# Design review of a nanobody against a SiaC family protein

The target was a SiaC family regulatory phosphoprotein domain-containing protein from the Bacteroidota/Chlorobiota group.

Target sequence: MENLIIEGVKSTYFTPQVIFNAETGECSITGESYLEDTWDFYRPILGWLKQYAEEVKNPVTFTFDLTYYNTSSSKCFLDIVKQLKEYQDAGGSVVINWKHPEDDDDIREEAEDYKNFLNIDINIISY

Starting nanobody, numbered sequentially along the chain: QVQLQESGGGLVQPGGSLRLSCAASGTIFDFIAVGWYRQAPGKERELVASILTADDENYAESVEGRFTISRDNVKNTLYLQMNSLKPEDTAMYYCRDLFSRSWGQGTQVTVSS

Here is the predicted structure of the unmutated complex.
Amino acid sequence: MENLIIEGVKSTYFTPQVIFNAETGECSITGESYLEDTWDFYRPILGWLKQYAEEVKNPVTFTFDLTYYNTSSSKCFLDIVKQLKEYQDAGGSVVINWKHPEDDDDIREEAEDYKNFLNIDINIISY
Amino acid sequence: QVQLQESGGGLVQPGGSLRLSCAASGTIFDFIAVGWYRQAPGKERELVASILTADDENYAESVEGRFTISRDNVKNTLYLQMNSLKPEDTAMYYCRDLFSRSWGQGTQVTVSS
Repeated sequence: MENLIIEGVKSTYFTPQVIFNAETGECSITGESYLEDTWDFYRPILGWLKQYAEEVKNPVTFTFDLTYYNTSSSKCFLDIVKQLKEYQDAGGSVVINWKHPEDDDDIREEAEDYKNFLNIDINIISY
Repeated sequence: QVQLQESGGGLVQPGGSLRLSCAASGTIFDFIAVGWYRQAPGKERELVASILTADDENYAESVEGRFTISRDNVKNTLYLQMNSLKPEDTAMYYCRDLFSRSWGQGTQVTVSS
């Protein structure tokens, strides 16, 4: 399957940079996510992960490296983490990294909520 | 802005029952990632029960089979039915809504003879 590469947009709305590597299983979402039609942006991301889990079945390392996002983006992040949890429960190897600025407690707490609510390990990395 | 308000705490004997409520007010939201935490004196806050999206309910091992989380999306209210209460369940109980990043002020539950 092909890589998923989406360049970030910084305009009246923001989309992150997306780099999903089908050969290594290294996946990252970096930057800012503030847009009105978040489902249309994140639907291909969820679809790629589903296909990877069904067809490639290699280890996945997923990194959230975000500095700003709206609530509808957070709902999509929850869907991504749930899908990674499903892959892990099916026997897949999953590592989730969640990066946040040291002074941003709200971003850090969101990852802690995902760990608690989904009973999944997330490496929370302050910078 | 979402505001969460817990109620239903109190003093109860071991083996008793309580029903906690968490009423949400403020901006429109769908109450799809919500939970109950508790914090006993000198201990860290711990997740007791949660609901994610549809009916994906999760419980801490220490309360499984005794506590039931539920929600009423028409009333924007989250509930925790607590049965077979033990002294170890004594804590301040907090409501959490993940997407609004809101905490309630807490309601005290005390289980003692």

Every structure and outcome here reflects a computed view of the interface, not a laboratory measurement.

1. F99I replaced a CDR3 phenylalanine that rested on the target's T71, S74, K75 and L78. The thing to know about F99I is that it weakened the predicted interaction, so F99 stayed. Isoleucine reached the same residues, which suggests that the ring's size or flat shape mattered.

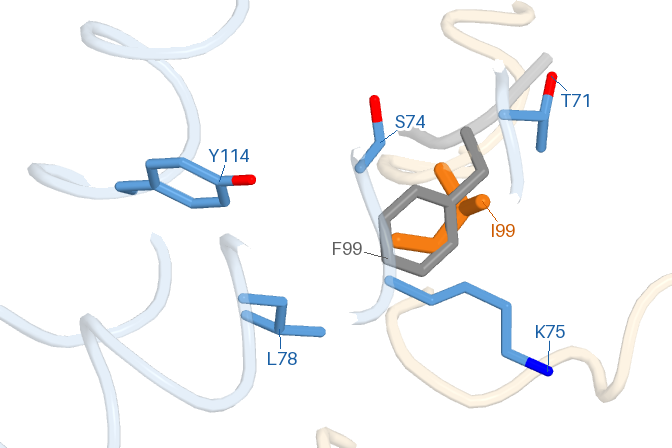
F99I beside target T71, S74, K75 and L78, with the old side chain gray, the new one orange and target residues blue. Here and below, any dashes link polar atoms that lie close in one sampled model; only those that persist from model to model count as bonds in the text.

2. S50D and L52P changed CDR2, where S50 touched target F117 and L52 touched target L78, F117 and L118. In this variant, the binder's predicted hold was far weaker, and both replacements were dropped. No reliable pose emerged. A charge beside a hydrophobic patch or a proline-constrained backbone could have been responsible.

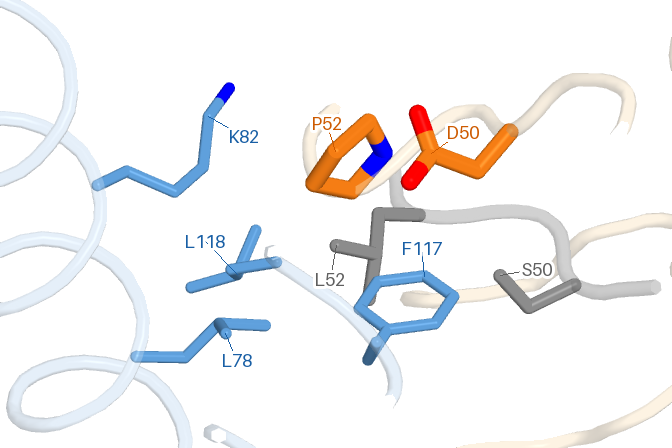
S50D and L52P with target L78, K82, F117 and L118.

3. I32D and V34A changed CDR1, where I32 lay against target K75 and V34 only grazed target F117. The way I see it, the pair was a gain for predicted binding, and it became the best design so far. D32 formed a salt bridge with K75, while A34 remained marginal. Charge pairing was the likelier cause, though neither replacement was tested alone.

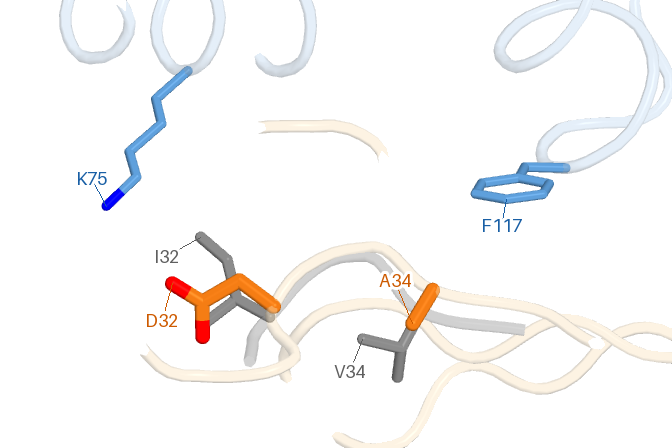
I32D and V34A with target K75 and F117.

4. A33V and A34Y enlarged CDR1 alanines, the first resting on target F117 and the second just brushing it. Once these were in place, the binder was predicted to bind far more loosely, so the alanines stayed. V33 additionally reached target L78, but binder Y37 lost its hydrogen bond to target N116, and binder R96 its salt bridge to target E109. The bulk may have shifted the binding face.

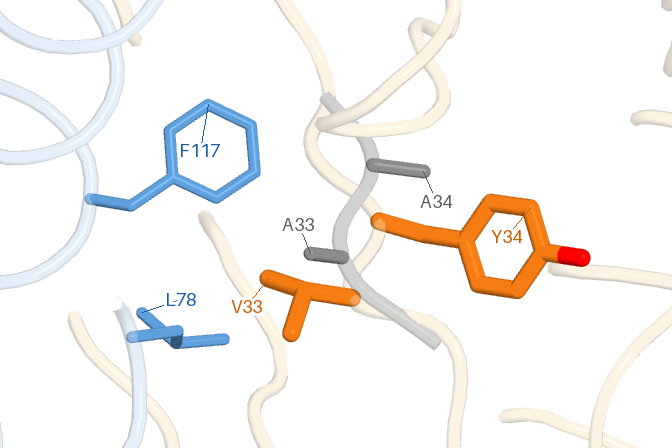
A33V and A34Y with target L78 and F117.

5. G35D and F99M replaced a CDR1 glycine that scarcely met target F117 and the ring lying on target S74, K75 and L78. The main finding on this pair was that it greatly weakened the modelled interaction, and it was discarded. The binder could not be placed with confidence, so contacts offered no explanation. Aspartate may have been hard to accommodate where there had been no side chain.

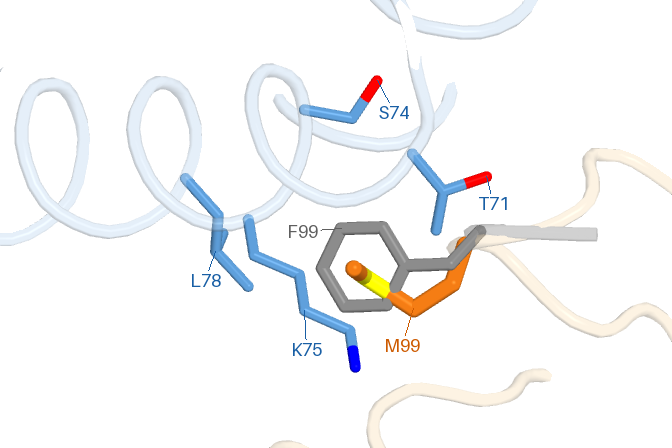
F99M, overlaid on the earlier design's pose, with target T71, S74, K75 and L78.

6. L98K and F99V altered CDR3, where L98 met target E110, D113, Y114 and F117, and F99 met target S74, K75 and L78. In this variant, the computed hold was much weaker, and neither replacement was kept. There was no dependable pose. Despite the nearby acids, lysine may have suited the aromatic surface poorly, and valine offered less packing area than phenylalanine.

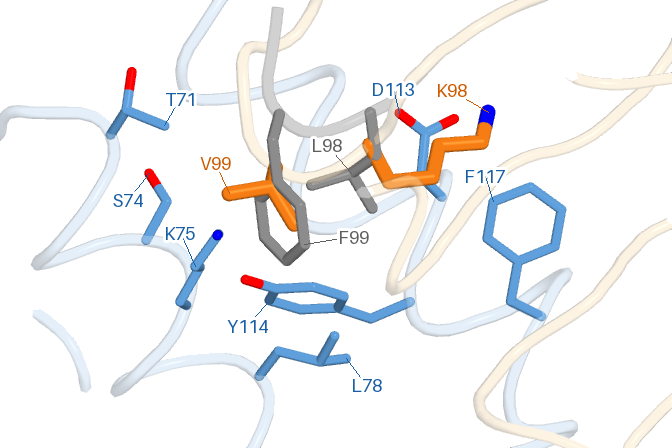
L98K and F99V with target S74, K75, L78, D113, Y114 and F117.

7. F31L replaced a CDR1 residue with no consistent target contact. As I read it, this was a loss for predicted binding, so F31 remained. Leucine made no lasting contact either, and binder D30 gained a salt bridge to target K75. The contacts did not explain the loss; perhaps F31 supported the loop's shape.

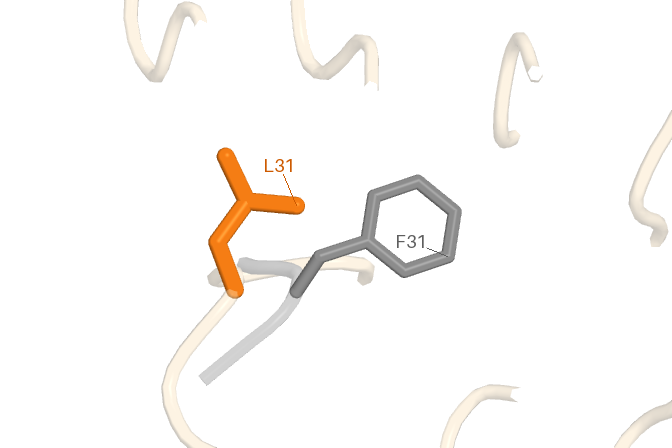
F31L, with no target residue near enough to be drawn.

8. S50A and F99N replaced the CDR2 serine on target F117 and the CDR3 ring on target S74, K75 and L78. Once both were made, the binder was expected to bind more loosely, and they were set aside. A50 still met F117, while N99 touched K75 and hydrogen-bonded through its backbone to target T71. Lost packing on S74 and L78 was a plausible cost, although S50A's share was unknown.

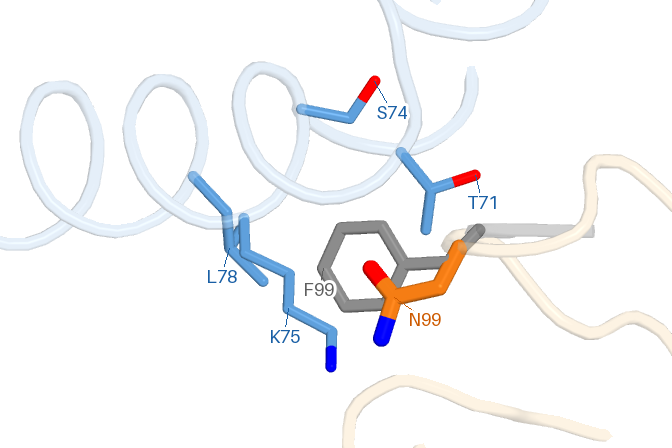
F99N with target T71, S74, K75 and L78.

9. F29T in CDR1 and D56E in CDR2 replaced residues that lacked stable target contacts. The thing to know about this pair is that it strengthened the predicted interaction, so both joined the best design so far. E56 formed a salt bridge with target K82, while T29 stayed uninvolved. Binder L52 lost target F117 and L118, and binder T53 its hydrogen bond to K82. Glutamate's longer reach may have outweighed these losses, but F29T could also have contributed.

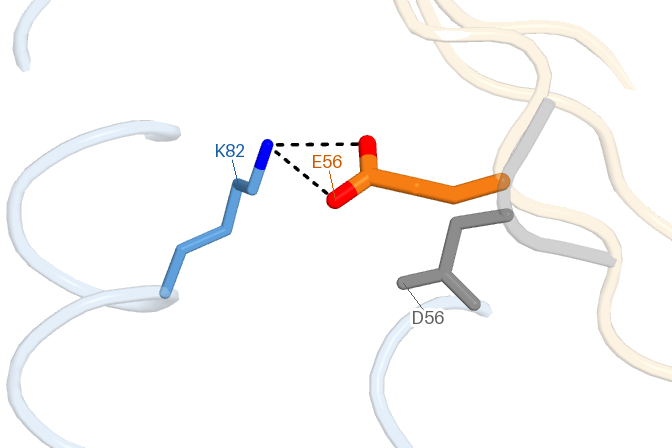
D56E with target K82.

10. F99S removed the CDR3 ring from target T71, S74, K75 and L78. In the F99S variant, the modelled hold was far weaker, and F99 was retained. Serine touched only K75, and binder N58 lost a hydrogen bond to the backbone of target N116. A small polar side chain probably left this patch uncovered.

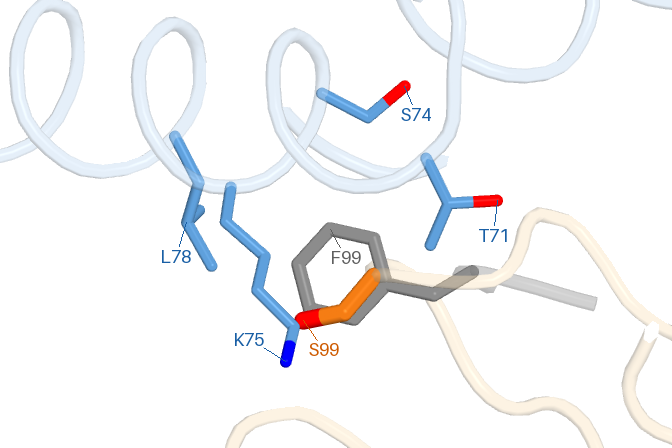
F99S with target T71, S74, K75 and L78.

11. D32E lengthened the CDR1 acid paired with target K75. The way I see it, D32E was essentially a non-event for predicted binding, and D32 stayed. E32 kept the salt bridge, suggesting that charge mattered more than length here.

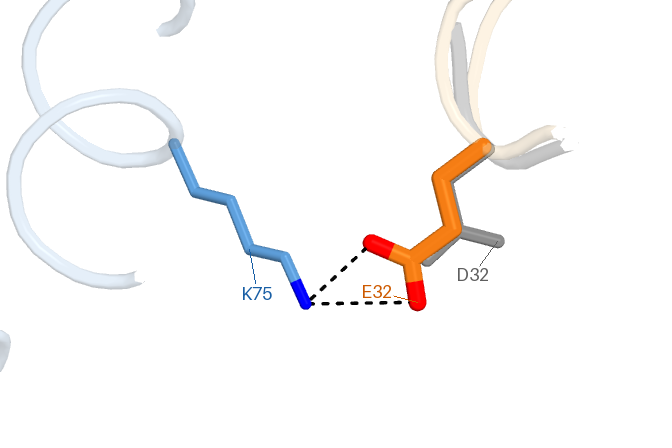
D32E with target K75.

12. A34Q and R96I replaced the CDR1 alanine at the edge of target F117 and the CDR3 arginine salt-bridged to target E109 and D113. With both installed, the binder was predicted to bind much more loosely, and neither was carried forward. Q34 hardly met F117, while I96 lay against it without the salt bridges. Lost charge pairing was a likely cause, though crowding at position 34 was also possible.

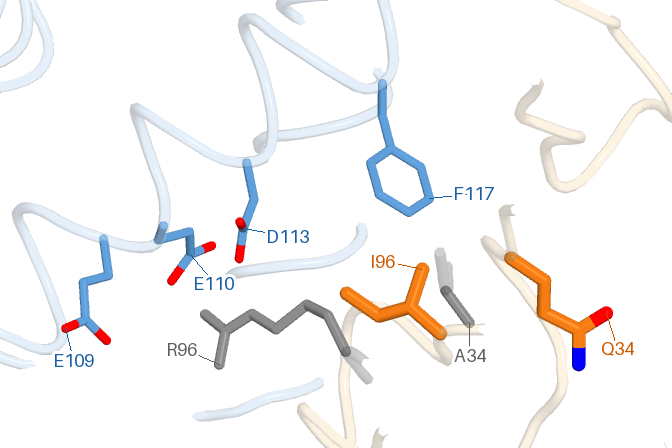
A34Q and R96I with target E109, E110, D113 and F117.

13. S50F and F99M replaced the CDR2 serine beside target F117 and the CDR3 ring on target T71, S74, K75 and L78. What stood out was that the pair sharply weakened the computed interaction, so it was dropped. F50 still touched F117, but M99 lost T71, and hydrogen bonds from binder N58 and W103 to target N116 and E109, respectively, disappeared. Either replacement could have changed how the binder sat.

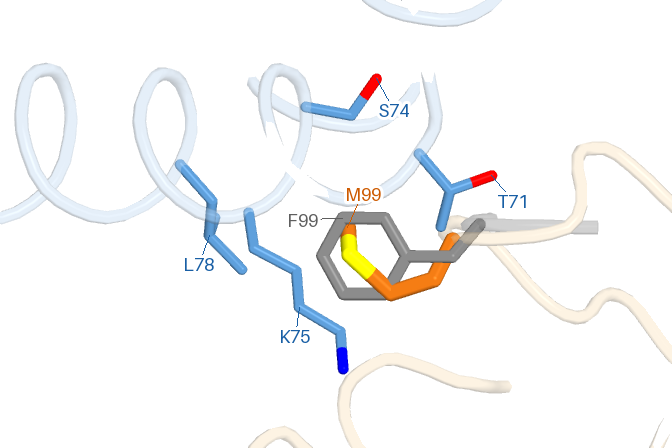
F99M with target T71, S74, K75 and L78.

14. F99L put leucine in place of that same ring on target T71, S74, K75 and L78. In the F99L variant, the predicted hold was far weaker, leaving the best design so far unchanged. Leucine kept only S74 and K75, and the same N58 and W103 hydrogen bonds were lost. Hydrophobicity alone was apparently not enough.

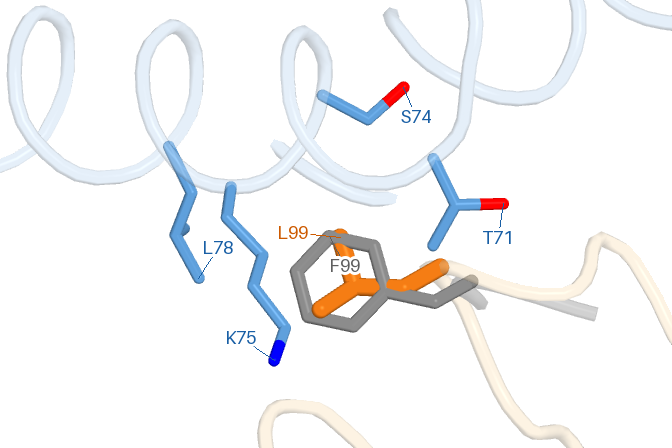
F99L with target T71, S74, K75 and L78.

15. L98K and F99Q replaced the CDR3 leucine on target E110, D113, Y114 and F117 and the adjacent ring on target T71, S74, K75 and L78. To my eye, this was a large loss for predicted binding, and both were rejected. No trustworthy pose was found. Making both hydrophobic residues polar probably undermined their packing, though the effects could not be separated.

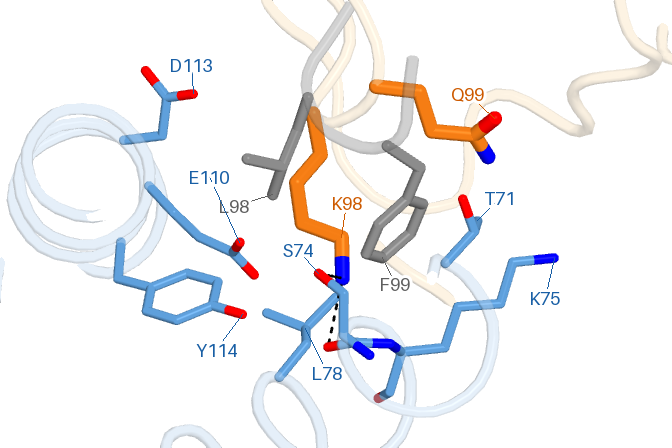
L98K and F99Q with target T71, S74, K75, L78, E110, D113 and Y114.

16. L98V shortened the CDR3 leucine touching target E110, D113, Y114 and F117. Once L98V was made, the binder was predicted to bind more tightly, and the replacement was kept. V98 retained D113, Y114 and F117, binder F99 gained a backbone hydrogen bond to target T71, and binder L52 regained F117. Binder R96 and R101 lost salt bridges to target E109 and E110, respectively. The smaller hydrophobic side chain may have let the loop settle more snugly.

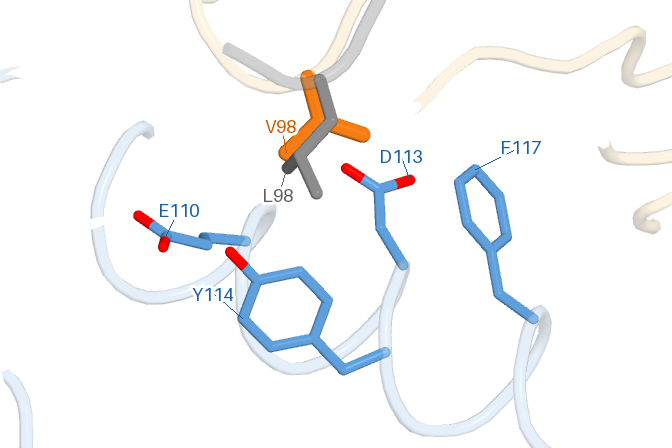
L98V with target E110, D113, Y114 and F117.

The best design overall carried F29T, I32D, V34A, D56E and L98V. It was predicted to bind far better than the starting nanobody, and its interface was modelled with confidence.

Final sequence: QVQLQESGGGLVQPGGSLRLSCAASGTITDFDAAGWYRQAPGKERELVASILTADEENYAESVEGRFTISRDNVKNTLYLQMNSLKPEDTAMYYCRDVFSRSWGQGTQVTVSS

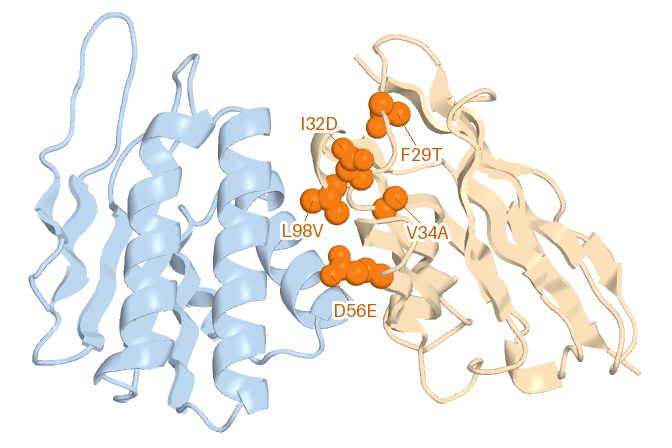
The final complex, with the target pale blue, the binder pale orange and the side chains changed from the start as orange spheres.

The predictions favored a binder that surrounded target F117 with Y37, L47, S50, L52 and V98 and covered target T71, S74, K75 and L78 with F99. Every variant lacking that phenylalanine fared worse, although no other aromatic residue was tried. Binder position 98 did best with a compact hydrophobic side chain.

Around this core, they favored complementary charges: either acid at binder position 32 for target K75, glutamate at 56 for target K82, and arginine at 96 for target D113. Binder Y37, N58 and W103 supplied hydrogen bonds but were never varied.

The predictions argued against giving up F99, or even the non-contacting F31. On the weaker evidence of paired replacements, they also favored keeping binder positions 33 to 35 and 50 small and uncharged, and avoiding proline at 52 and lysine at 98.